# Tuning a nanobody against a bacterial HEAT repeat protein

The target is a bacterial HEAT repeat domain-containing protein: MINSAEEFVLLRTSEARNEYIRAAHEEAPDIVWMDIISRFPEMREWVARNRTVPLNILEILARDMNESVRATVASKRKLSPELFDLLSQDMSESVRERVACNKKVPAHILKRLANDPVRFVREAALKRMENY

The starting nanobody, numbered sequentially along its chain, is: QVQLQESGGGLVQAGGSLRLSCAASGSRFRFLVMGWYRQAPGKEREFVAGIIGSYFTYYADSVKGRFTISRDNDTVYLQMNSLKPEDTAVYYCAAALRGIDFAPSELDYWGQGTQVTVSS

Co-folded model of the target and the binder:
């Protein structure tokens, strides 16, 4: 378990592979996740990539100013219907593509993305519909 | 057109309780940040309590242990217990779709305010 924001940053920026793998897989208290995203905005994408990060934190990161952070959130399987709706209408086509590729995307959102103005978003949605 | 409407203010004796409500409407997406602020006559508006998402709550030191913020979607509540005369102020609800900061400049929408008066 990661017990502080400083610990997370040290693990994620470590040259030791086993340490930055810990940053990707270990749990932390919700208050620790909140502390990281407040004090270390450069770490927000890595918070979103963590396999245990809770929906409460993903809800915040889904609205981040950085499109790379939002795109990472869009790939998470545990998104709520509200977050799928929000991210599927994101200004970034990369974020919308990630929603289209998400294994848990709701069918009505996937259908909408099949008509997206951006070609590669449409193609991602149509391909996903073949395997739905 | 986002609208925030406070209710629940009034006159109460010191030691008493009030519960404020603020209903927010007019947004396609749920507000990420909601909060309560207050302004006494001749003073600057100050942060009272805030909530980020559904879960993360924050309080000014002067109200910790006495006030509780909660929300249900885009309706935010402030339970005020053990009220003191220095809590007398106009209370404002505020909201934003994004962010993690309660500085007044970071809140996009504001209610009209509801008067809370605590008599000694």

All structures and binding outcomes here are computed predictions, not measurements.

Introduce R28K in round one and what you get is an improvement in predicted binding. Arg28, in the nanobody's CDR1 loop, hydrogen bonds to the target's Gln89, and lysine does the same with a smaller charged tip. The contacts don't explain the advantage, but Lys28 becomes part of the working design.

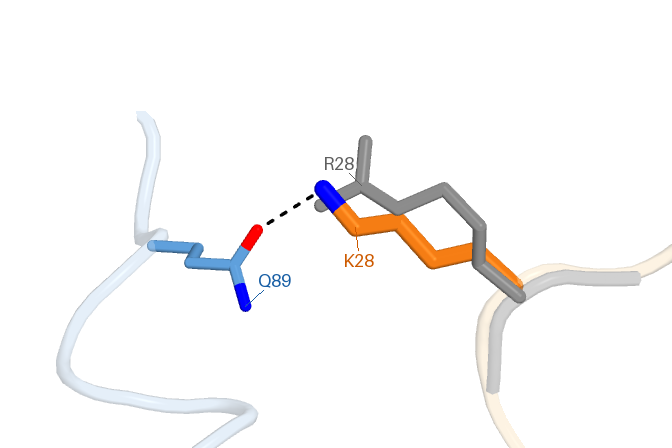
R28K beside the target's Gln89, with the old side chain in gray, the new one in orange and the target residue in blue. Throughout, dashed lines are the polar contacts of just the one model drawn; the text counts only contacts that most of the models share.

In round two, the R98Y change hurts modelled binding. Arg98 in CDR3 lies against the target's Arg63 and Met65 and hydrogen bonds to the Arg63 backbone, though it also puts a positive charge near the target's Arg70. Tyrosine removes that charge and rests against both arginines, but gives up the hydrogen bond and Met65. The binder's Phe56 and Ile100 also lose some packing, so the costs may outweigh the relief. Arg98 stays.

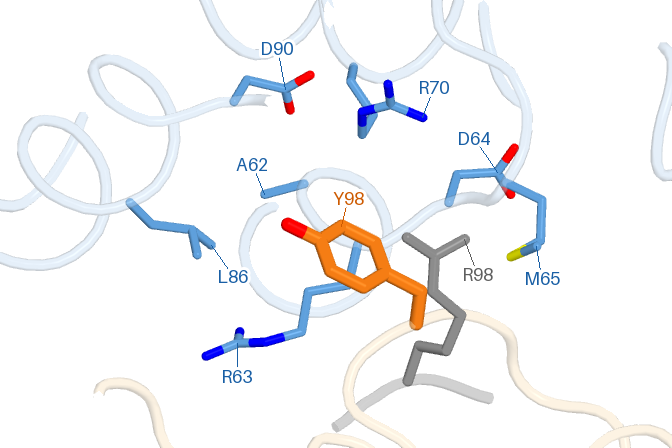
R98Y among target residues including Arg63, Met65 and Arg70.

I100T, in round three, seems to leave predicted affinity intact. Ile100 in CDR3 touches the target's helical residues Ile37 and Ser38, while the smaller, more polar threonine meets Met34 instead. This looks like an even trade, and the change is not kept.

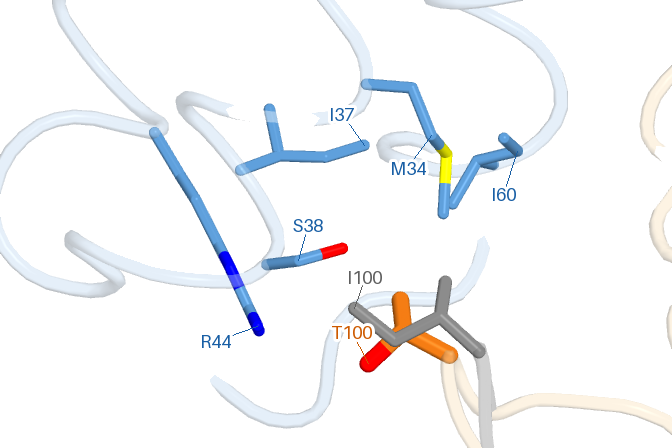
I100T with target residues including Met34, Ile37 and Ser38.

Round four tries I100L, and the computed verdict is neutral. Leucine keeps the target's Ile37 and exchanges Ser38 for Met34, while the binder's Arg30 loses its salt bridge to the target's Glu82. Position 100 appears to tolerate several shapes, and isoleucine remains.

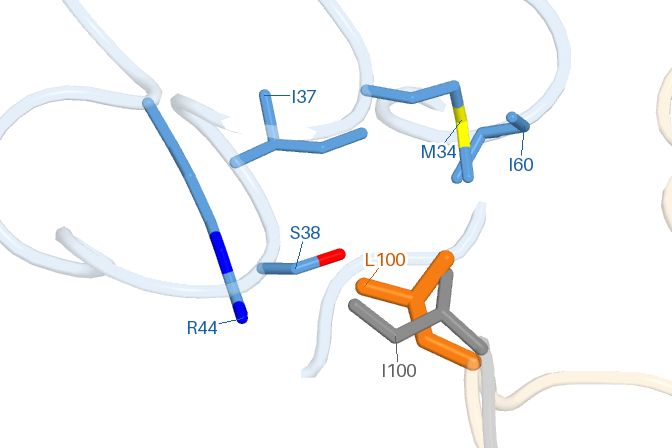
I100L near the target's Met34, Ile37 and Ser38.

In round five, S54R and R98Y together compromise predicted affinity. Ser54 in CDR2 only grazes the target's Glu59, whereas arginine forms a salt bridge with it. Tyr98 again gives up the hydrogen bond to the target's Arg63 and the contact with Met65. The new charge pair apparently does not compensate, and both changes are dropped.

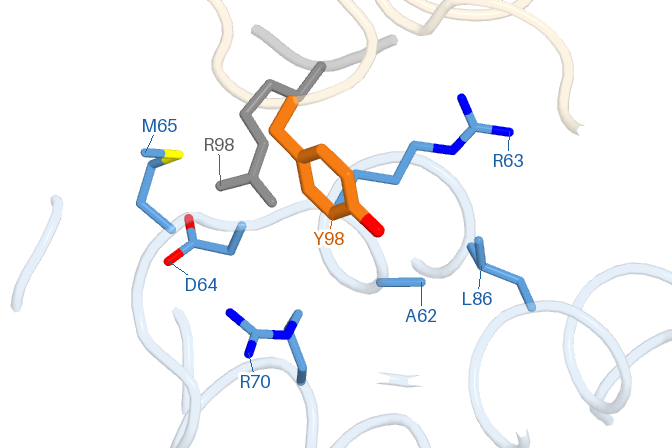
R98Y with the target's Ala62 through Met65, Arg70 and Leu86.

Combine R98Y with E106A in round six and what you get is better modelled binding. Tyr98 rests against the target's Arg63, and the binder's backbone hydrogen bond to that residue passes from Leu97 to Gly99. That shift also occurs in round five, so it cannot explain the gain alone. Position 106 in CDR3 has no lasting target contact as glutamate or alanine. Since R98Y alone is unfavorable, E106A may act indirectly, perhaps through the loop's shape or charge. Both changes join Lys28 in the working design.

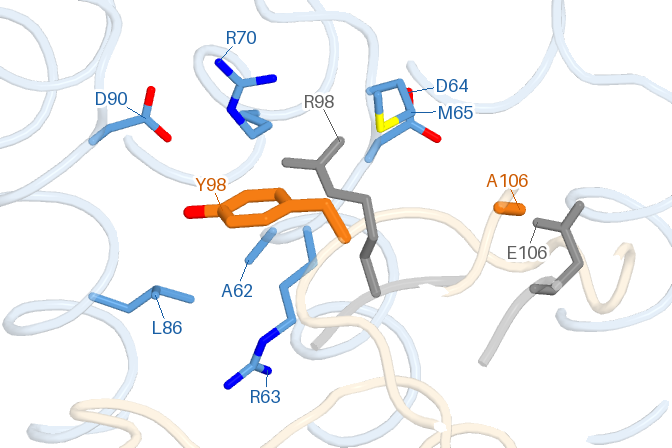
R98Y and E106A, with target residues including Arg63, Met65 and Arg70.

The K28N and F56I changes in round seven hurt predicted binding. The shorter Asn28 loses the hydrogen bond to the target's Gln89. In CDR2, Phe56 spreads its ring across the target's Asp30, Met34, Ile57 and Ile60, a largely hydrophobic patch where isoleucine reaches only Met34. Either loss could be responsible, and neither change is kept.

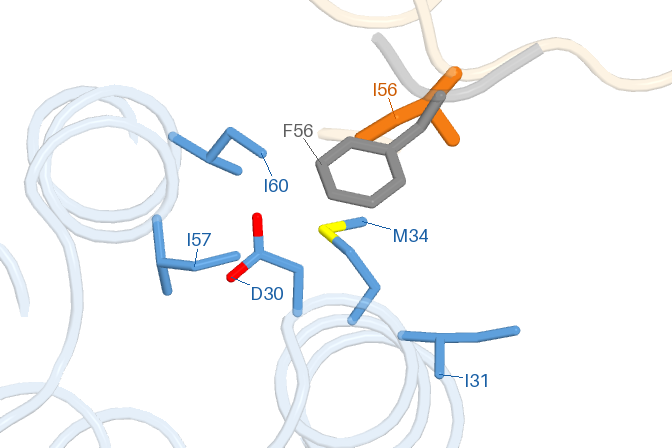
F56I with target residues including Asp30, Met34, Ile57 and Ile60.

In round eight, S54R with L107M seems to leave computed affinity where it was. Arg54 again pairs with the target's Glu59, where serine has no stable contact, and position 107 in CDR3 engages the target neither before nor after. A salt bridge may gain little once its charges shed water. The working design stands.

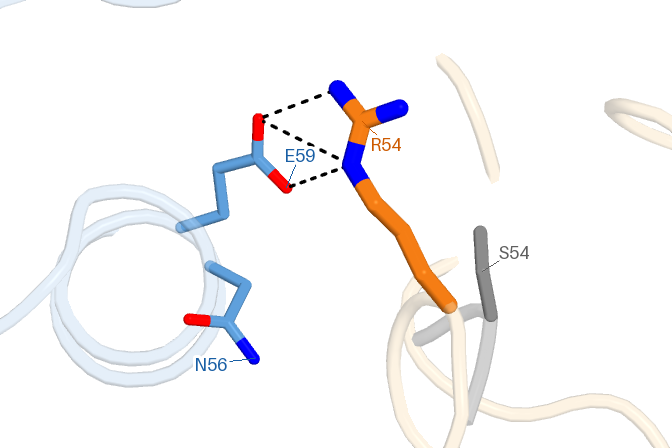
S54R beside the target's Asn56 and Glu59.

Round nine pairs K28R with Y55R, and the predicted verdict is neutral. Arg28 keeps the bond to the target's Gln89 but sits near its like-charged Arg112. In CDR2, Tyr55 only brushes the target's Asn56, while Arg55 forms a salt bridge to Asp30. A gain and a penalty may be cancelling, and neither change carries forward.

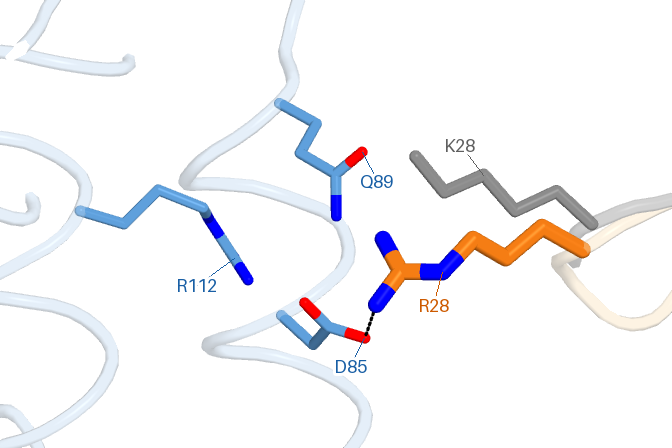
K28R with the target's Asp85, Gln89 and Arg112.

The L97G mutation in round ten spares modelled affinity. In the working design, Leu97 of CDR3 makes only glancing contact with the target's Arg63, and so does glycine. The side chain seems to contribute little, but with nothing gained, leucine stays.

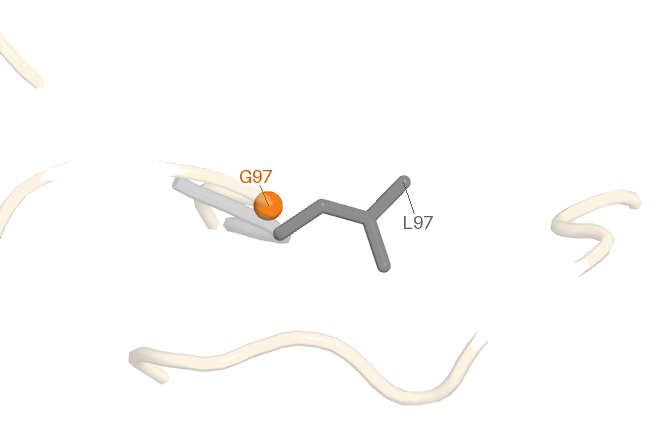
L97G, with no target residue close enough to draw.

Introduce Y55V in round eleven and there is no real shift in predicted binding. Valine loses tyrosine's faint touch on the target's Asn56, which suggests that this position is peripheral. Tyr55 is retained.

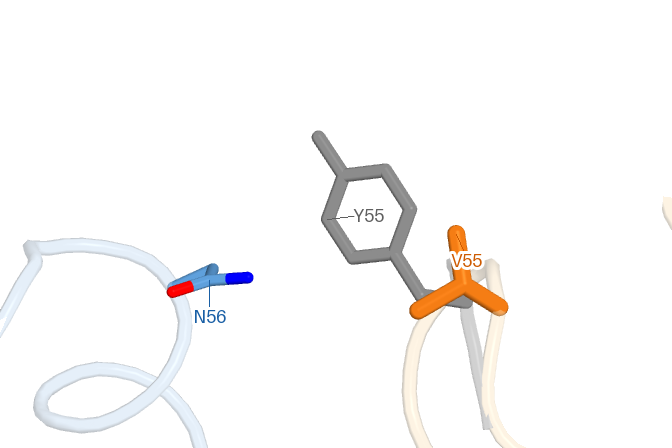
Y55V next to the target's Asn56.

In round twelve, the K28F change hurts computed binding. Phenylalanine's side chain cannot donate a hydrogen bond to the target's Gln89, and it finds no steady contact to replace lysine's. This supports a need for a long, polar side chain here, and Lys28 stays.

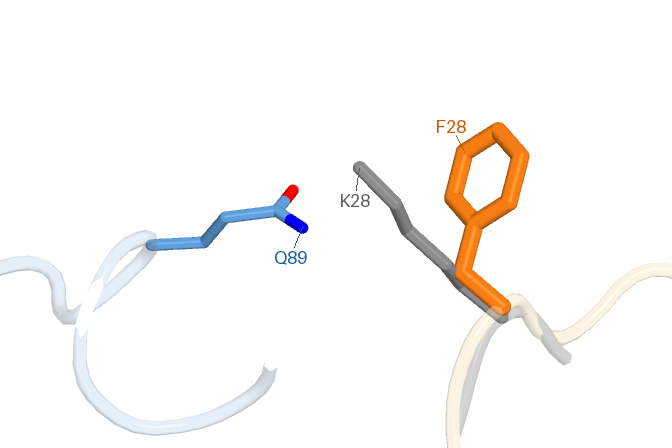
K28F next to the target's Gln89.

Y98R, in round thirteen, seems to diminish predicted affinity. The restored arginine lies against the target's Arg63 and Met65, but it brings back the positive charge near Arg70 without recovering its hydrogen bond to Arg63. That may be why tyrosine is preferred alongside the binder's Ala106, although arginine is preferred alongside Glu106. Tyr98 remains.

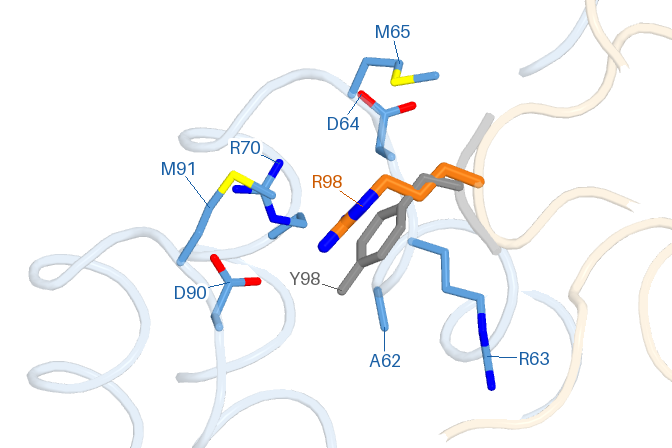
Y98R among target residues including Arg63, Met65 and Arg70.

Round fourteen tests Y58M, and the modelled verdict is neutral. Tyr58 in CDR2 just skims the target's Met34, and methionine makes no stable contact. There seems to be little to lose here, and the working design is unchanged.

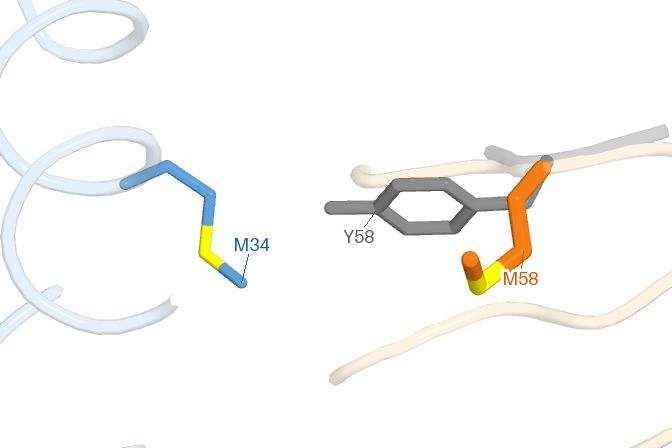
Y58M beside the target's Met34.

In round fifteen, K28R and Y98L severely compromise predicted affinity. Arg28 still bonds to the target's Gln89, and Leu98 keeps tyrosine's contact with Arg63 while adding Met65, so the contacts don't account for so large a drop. A flat ring may suit Arg63 better than a branched chain does, but round one also favors lysine at 28, and the effects cannot be separated. Both changes are discarded.

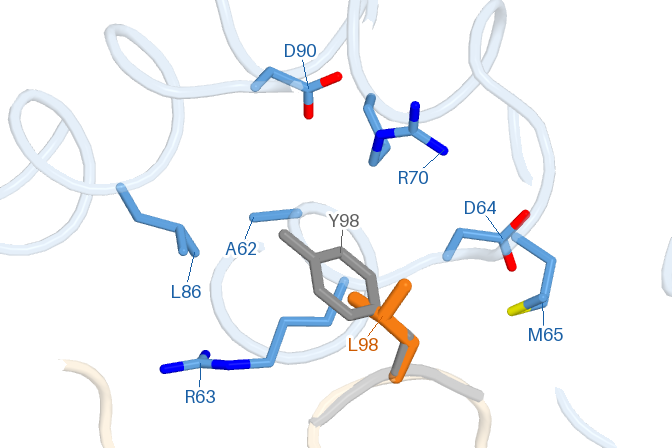
Y98L among target residues including Arg63, Met65 and Arg70.

Introduce F29T and I52W in round sixteen and you get a decline in computed binding. Phe29 in CDR1 covers the target's Asp85 and Leu86, and the small threonine leaves both, while neighboring Lys28 loses its bond to Gln89. In CDR2, Ile52 touches the target's Ile60, whereas the bulkier tryptophan contacts Met34 and Ser38. New contacts elsewhere apparently do not make up the difference. Either change could be the cause, and neither is kept.

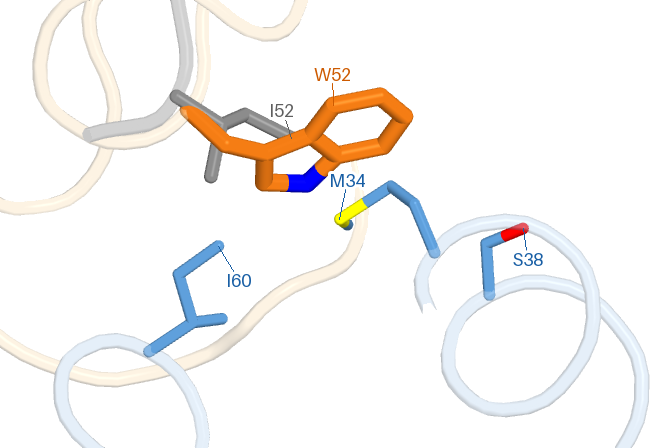
I52W with the target's Met34, Ser38 and Ile60.

The L32F change in round seventeen badly hurts predicted binding. Leu32 in CDR1 nestles against the target's Ile60 and Arg63. With phenylalanine, the nanobody can no longer be placed reliably on the target, so there are no new contacts to interpret. The ring may be too large for the space. Leu32 stays.

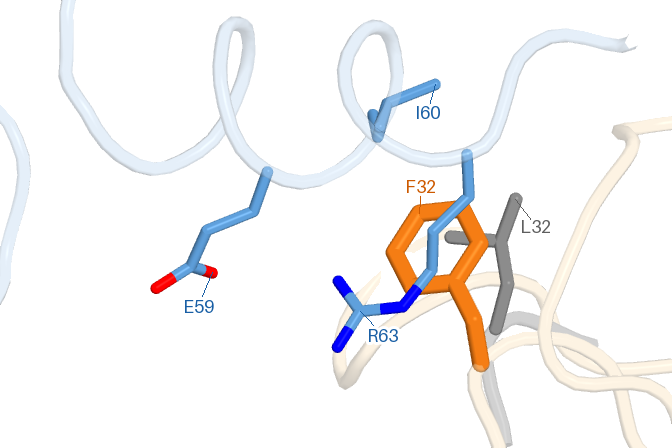
L32F with the target's Glu59, Ile60 and Arg63.

The best design overall is the one from round six, carrying R28K, R98Y and E106A. It is predicted to bind far better than the starting nanobody, and its interface is modelled with confidence.

Its sequence is: QVQLQESGGGLVQAGGSLRLSCAASGSKFRFLVMGWYRQAPGKEREFVAGIIGSYFTYYADSVKGRFTISRDNDTVYLQMNSLKPEDTAVYYCAAALYGIDFAPSALDYWGQGTQVTVSS

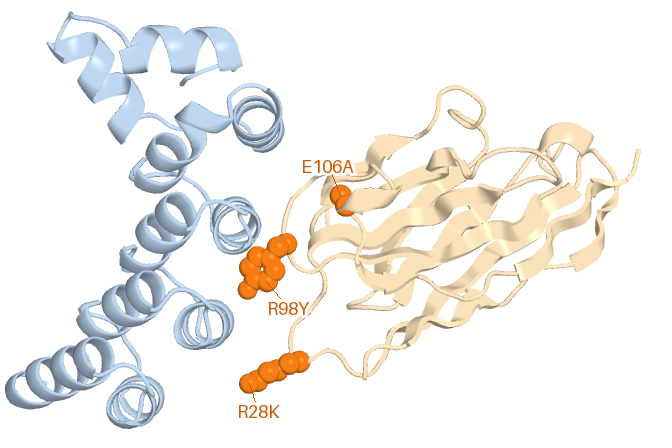
The final complex, with the target in pale blue, the nanobody in pale orange and the side chains that differ from the start as orange spheres.

The predictions favor a binder built around the target's Ile60 and Arg63. On the nanobody, that means aliphatic Leu32 and Ile52 against Ile60, an aromatic Phe56 over the patch around Met34 and Ile57, and backbone hydrogen bonds linking Arg30 and Gly99 to Arg63. Tyr98 also rests on Arg63, but is favored only together with Ala106. In CDR1, the preferred arrangement has Lys28 reaching the target's Gln89, the Phe29 ring covering Asp85 and Leu86, and positively charged Arg30 pairing with Glu82.

Binder positions 55, 58, 97 and 100 tolerate the substitutions tried, and designs that add salt bridges to the target's Glu59 or Asp30 show no predicted gain. The predictions argue against extra bulk at 32 and against losing the hydrogen bond at 28. More tentatively, since these changes come in pairs, they also disfavor smaller side chains at 29 or 56, tryptophan at 52 and leucine at 98.